Client: The target is an SseB N-terminal domain-containing protein from Actinomycetes, possibly just one domain of it: MRQQARANPGQWIYSIDPDIGDPNGQVPGWAIRGGYPTTPDGQIDTRGYRANPNYRPGPRTLGLPRPTNRVERALELAATGYGPKENLLRALADAELCMLTVPGQPGHVLVADEAGRSMLVGYTSPTRVPAGTSYLQVPVRTLLPGLGGALLRLNPGTPPTVTLPGDDLVRLLGQ

The starting nanobody is: QVQLQESGGGLVQPGGSLRLSCAASGTTVSDNYMGWYRQAPGKERELVASISVIDFINYAESVEGRFTISRDNVKNTLYLQMNSLKPEDTAMYYCRDFDSNSWGQGTQVTVSS

Where do they meet?

Consultant: Numbering sequentially along each chain, the binder's CDR2 residues S52, I54 and F56 cover a largely hydrophobic target patch including L62, L64, A78, A79, P160 and V162. Binder Y33, Y37 and R96 meet a more polar target loop, from P53 to R56. All structures and binding changes here are computed, not measured.

Client: What happens with Y to D at position 33 and S to N at position 52?

Consultant: This variant is predicted to impair binding severely. In CDR1, Y33 rests against target R56, T80 and G81, while S52 hydrogen-bonds to the backbone of target A79. The variant has no reliable placement, so its contacts are unknown. The starting design remains the incumbent, our best so far.

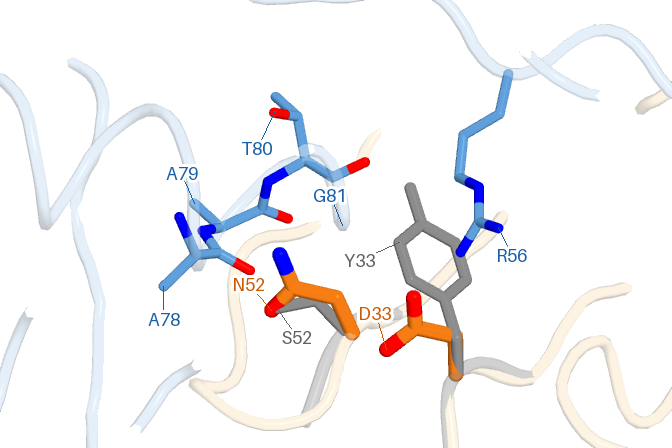
Y to D at position 33 and S to N at position 52, overlaid on the earlier pose, with old side chains gray, new ones orange, and target R56, A79 and T80 blue. These views use one predicted model apiece and draw its polar contacts as dashes; the description keeps to bonds found in a majority of the models.

Client: And F to T at position 56 with R to T at position 96?

Consultant: That is expected to be a far weaker binder. F56 lies against target L62, L64, A79 and P160, and R96 in CDR3 hydrogen-bonds to target N54. No dependable pose emerges; threonine may be too short for either job.

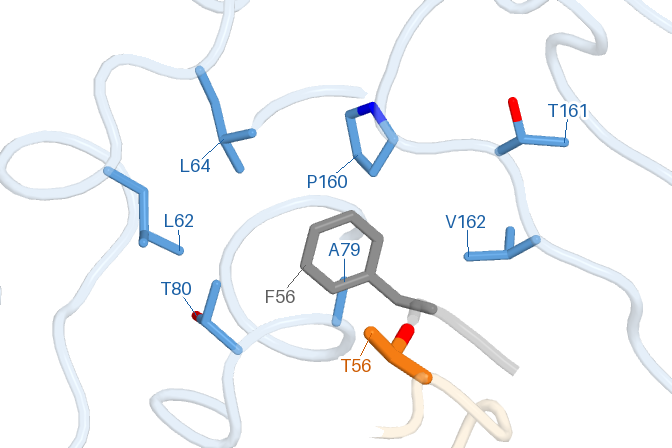
F to T at position 56, near target L62, L64 and P160.

Client: What about F to W at position 98?

Consultant: It is predicted to improve binding, and becomes the incumbent. In CDR3, F98 only grazes target R56, whereas W98 lies against target W30 and R56 and hydrogen-bonds to the backbone of N54. The indole's broader face and NH donor probably both suit this polar loop.

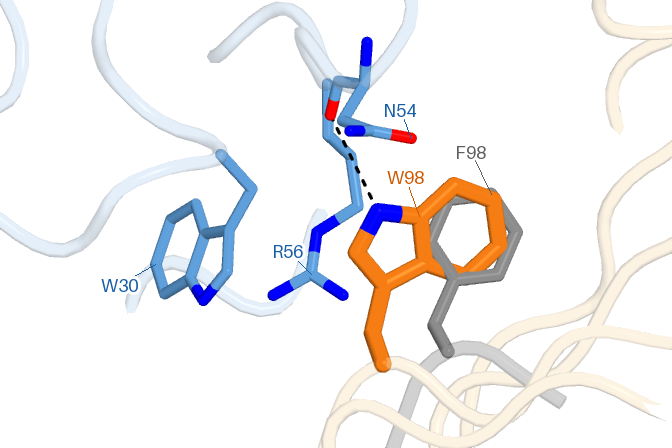
F to W at position 98, with target W30, N54 and R56.

Client: And I to V at position 54 with F to W at position 56?

Consultant: The pair is computed to be favorable, and both carry forward. Binder V54 keeps isoleucine's contacts with target A78, K85 and their neighbors, plus the backbone hydrogen bond to T163. W56 adds target L64 and T161 relative to the incumbent, plausibly filling the patch better. Elsewhere, binder D99 gains a salt bridge to target R56, while contacts with target G81 and W30 lapse. Neither substitution can be credited alone.

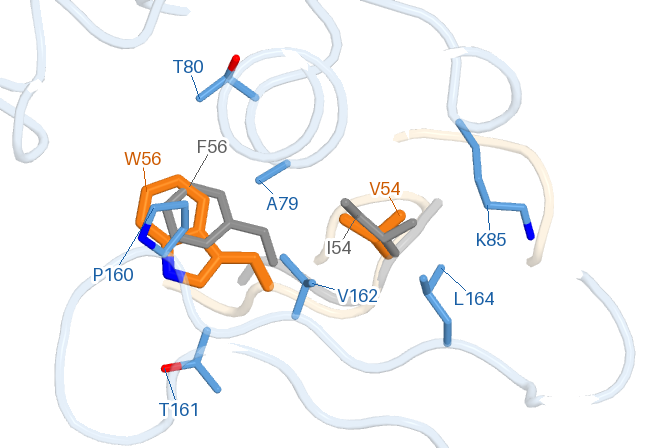
I to V at position 54 and F to W at position 56, near target A79, T161 and V162.

Client: What does N to S at position 101 do?

Consultant: Predicted binding is essentially unchanged, so the incumbent stays. Binder N101 only brushes target N54, and serine makes no lasting contact. Binder W98 also stops resting against that asparagine, without evident cost.

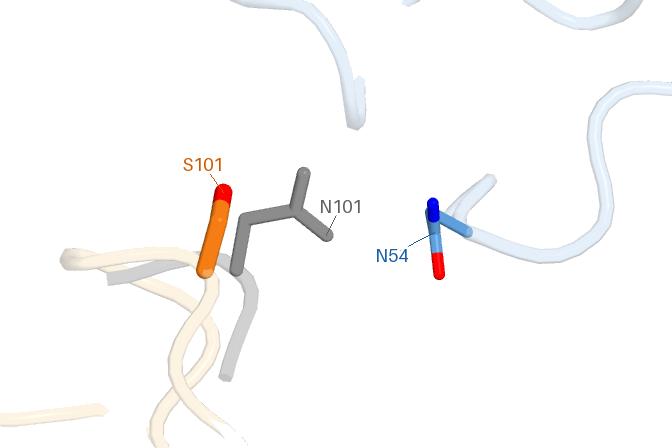
N to S at position 101, beside target N54.

Client: How about Y to I at position 33 with S to P at position 52?

Consultant: Together they are computed to be highly unfavorable, with no trustworthy pose. Isoleucine removes the ring lying against target R56 and T80. Proline lacks serine's hydroxyl for bonding to target A79 and may distort CDR2.

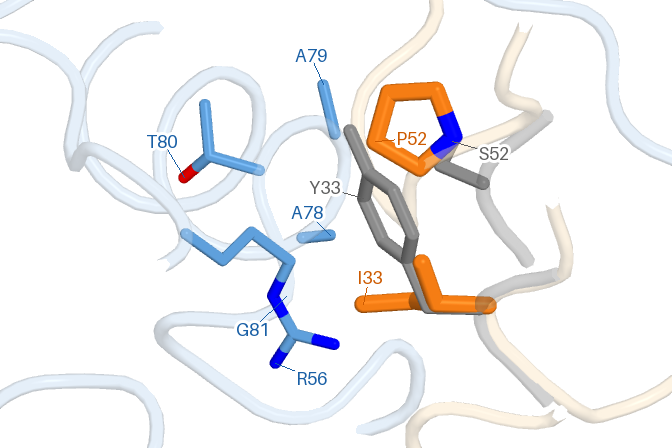
Y to I at position 33 and S to P at position 52, overlaid on the earlier pose near target R56 and A79.

Client: And S to V at position 52 with W to Y at position 98?

Consultant: A much weaker binder is expected, and its placement is uncertain. Valine's side chain cannot hydrogen-bond to target A79, and tyrosine may not reproduce tryptophan's fit against target N54 and R56. Either could be responsible.

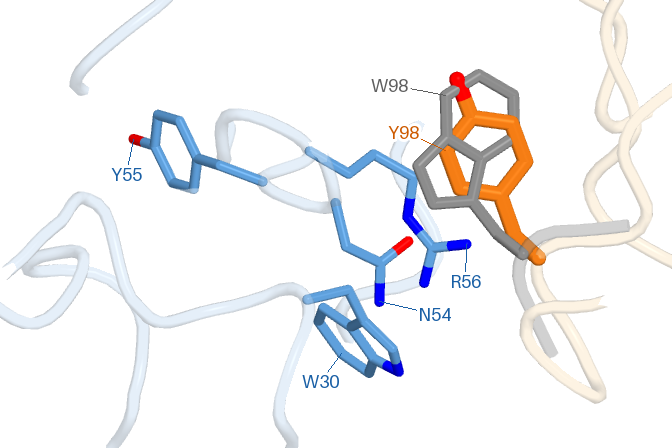
W to Y at position 98, overlaid on the earlier pose near target N54 and R56.

Client: What of Y to F at position 33 with V to T at position 54?

Consultant: This is predicted to impair binding. F33 keeps target R56 and T80 and adds G81, and binder W98 regains target W30. However, T54 loses target A79, and binder D99 loses its salt bridge. A hydroxyl in the hydrophobic patch may be costly, though the two substitutions are not separated.

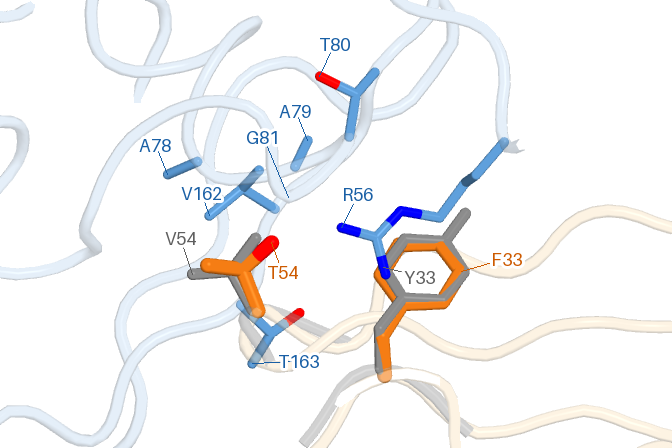
Y to F at position 33 and V to T at position 54, near target R56, A79 and V162.

Client: And D to V at position 99?

Consultant: It is computed to be unfavorable. Aspartate pairs with the positive charge of target R56, while valine finds no stable partner. Contacts with target G81 and W30 return elsewhere, but apparently do not make up for the salt bridge.

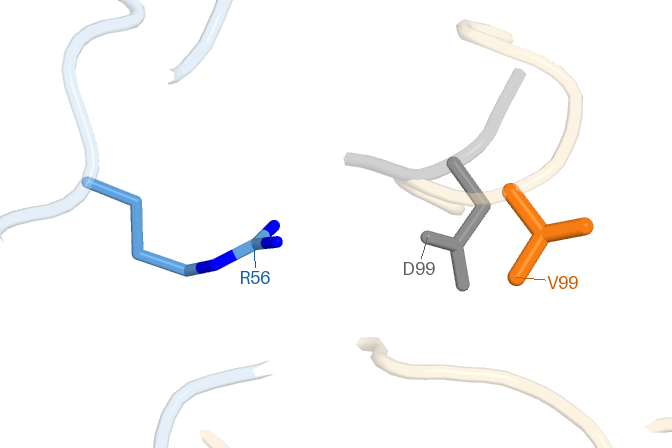
D to V at position 99, beside target R56.

Client: What about V to I at position 54 with D to N at position 55?

Consultant: The pair is computed to be about neutral, and is not kept. Isoleucine additionally reaches target L88. Binder D55 hardly meets the target, whereas N55 hydrogen-bonds to the backbone of target T163. Contacts with target G81 and W30 return, but the salt bridge and packing against target T161 and N54 go, so gains and losses may cancel.

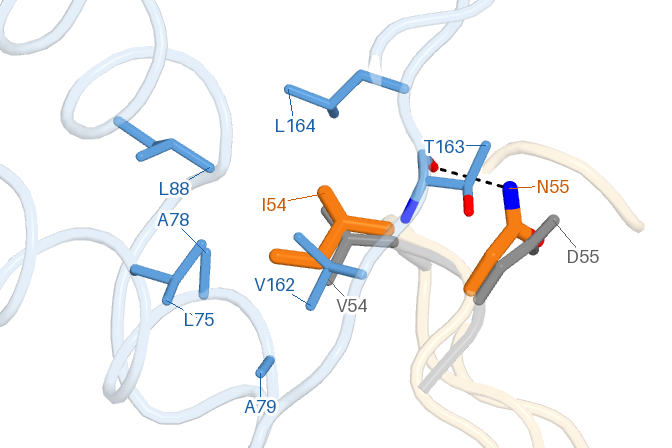
V to I at position 54 and D to N at position 55, near target L88 and T163.

Client: How does W to Y at position 56 fare?

Consultant: This variant is expected to be a weaker binder. Tyrosine keeps target A79 and P160 but gives up L62, L64 and T161, suggesting that a smaller, more polar ring covers the patch poorly. The salt bridge also disappears, as does binder W98's packing against target N54.

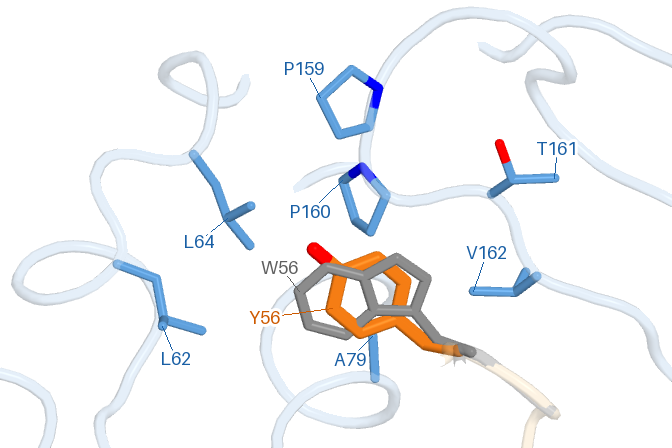
W to Y at position 56, near target L62, L64 and T161.

Client: And D to E at position 55 with R to H at position 96?

Consultant: These are predicted to improve binding, giving a new incumbent. E55, like aspartate, only skims target T161 and T163, and H96 preserves arginine's hydrogen bond to target N54. Binder V53 newly touches target K85, but the contacts do not clearly explain the gain.

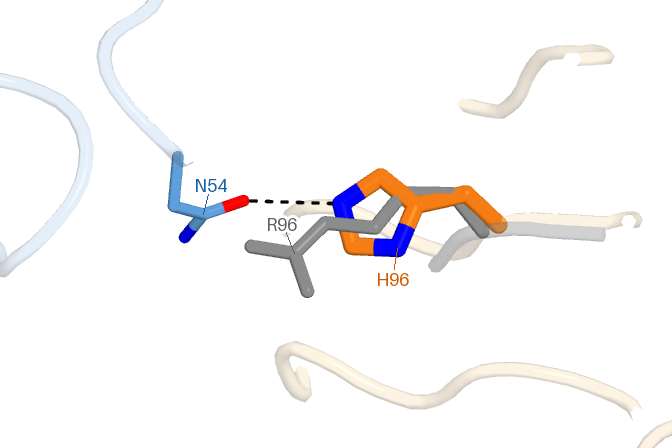
R to H at position 96, beside target N54.

Client: What about Y to E at position 33 with V to T at position 54?

Consultant: That combination is computed to be strongly unfavorable, and yields no credible pose. Glutamate might seem suited to target R56, but it removes the ring resting there, while threonine brings polarity to where valine meets target V162 and L164.

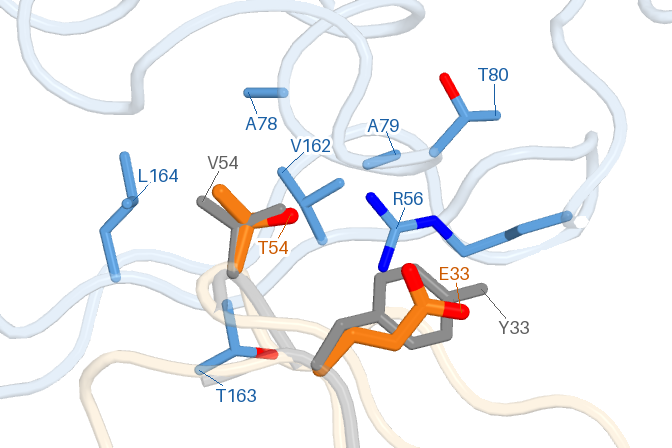
Y to E at position 33 and V to T at position 54, overlaid on the earlier pose near target R56 and V162.

Client: And W to S at position 56 with N to L at position 101?

Consultant: They are predicted to impair binding greatly. Of tryptophan's broad packing, serine retains only target A79, though it hydrogen-bonds to the backbone of T161. Leucine settles against target N54, which asparagine only brushes. The binder shifts, and its V53 and W98 each lose a contact. Lost hydrophobic coverage is a likely contributor.

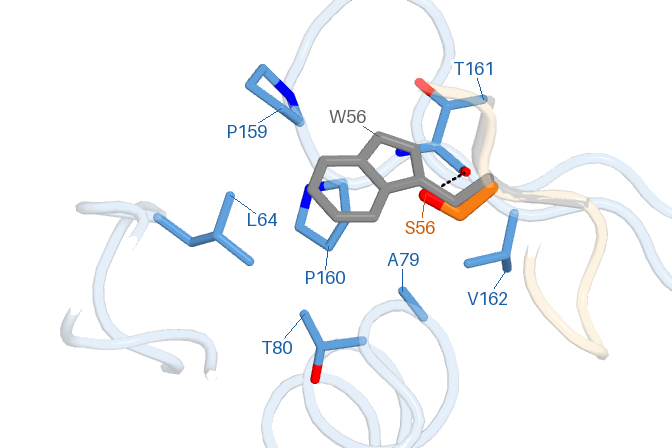
W to S at position 56, near target A79, P160 and T161.

Client: What happens with S to I at position 52 and E to Q at position 55?

Consultant: The variant is expected to be a far weaker binder, and cannot be placed reliably. Isoleucine removes the hydroxyl that bonds to target A79 and may crowd it. Since binder E55 makes little contact, position 52 is the likelier cause, though that is an inference.

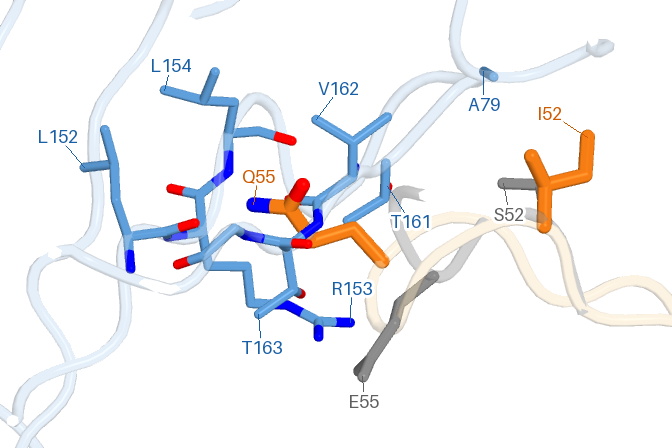
S to I at position 52 and E to Q at position 55, overlaid on the earlier pose near target A79 and T163.

Client: And V to I at position 53 with D to Q at position 99?

Consultant: This pair is computed to be unfavorable. Isoleucine touches target K85 just as valine does, but neutral glutamine loses the salt bridge to target R56. Binder H96 and W98 also lose their hydrogen bonds to target N54, suggesting that the charge pair helps steady CDR3.

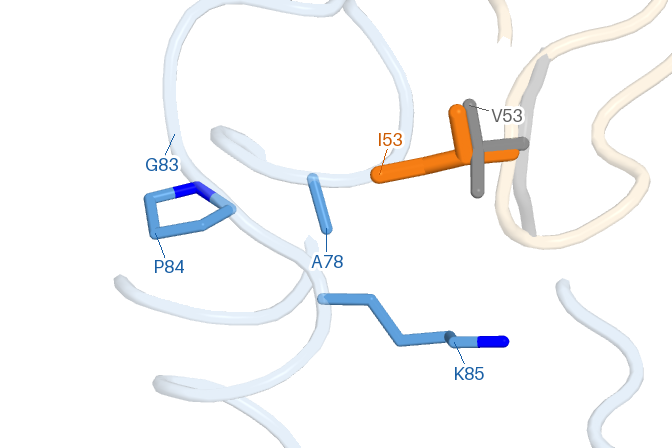
V to I at position 53, beside target K85.

Client: How about V to T at position 54 with N to S at position 101?

Consultant: It is predicted to impair binding sharply, leaving no convincing pose. Threonine may disturb valine's hydrophobic seat by target A78 and V162, whereas binder N101 has little contact to lose. Yet each substitution appears earlier in a variant that keeps a pose, so the size of the drop is unexplained.

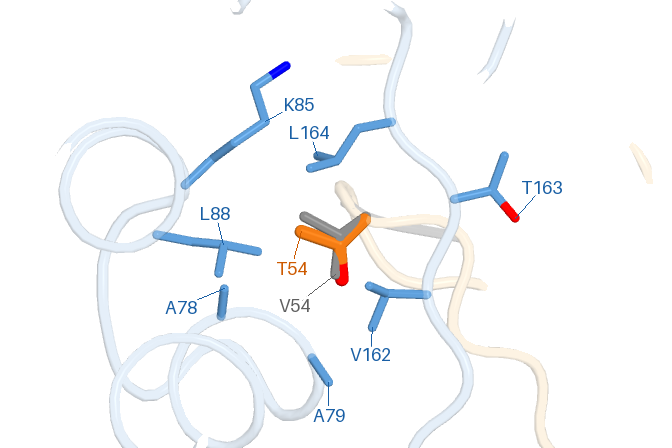
V to T at position 54, overlaid on the earlier pose near target A78, V162 and L164.

Client: Which design comes out best?

Consultant: The incumbent carrying V54, E55, W56, H96 and W98, which is expected to be a far stronger binder than the start: QVQLQESGGGLVQPGGSLRLSCAASGTTVSDNYMGWYRQAPGKERELVASISVVEWINYAESVEGRFTISRDNVKNTLYLQMNSLKPEDTAMYYCHDWDSNSWGQGTQVTVSS

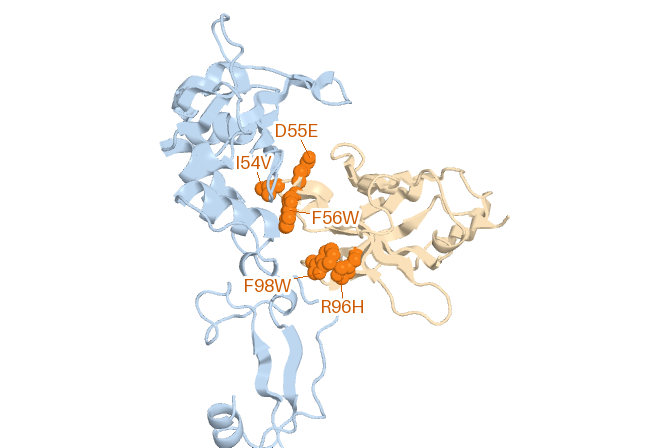
The final complex, with the target pale blue, the binder pale orange, and side chains that differ from the start as orange spheres.

Client: So what does this target want from a binder?

Consultant: On the hydrophobic patch, the predictions favor tryptophan at binder position 56 and valine or perhaps isoleucine at 54, its backbone bonded to target T163. At the polar loop, they favor tryptophan at 98, aspartate at 99 to pair with target R56, and a hydrogen-bonding residue at 96 facing target N54, with histidine doing best alongside binder E55.

They also favor keeping binder Y33 for its ring and S52 for its small size and hydroxyl, although both are only ever changed in pairs. They argue against smaller side chains at binder position 56, losing the negative charge at 99, and probably a polar residue at 54, a nonaromatic one at 33 or added bulk at 52.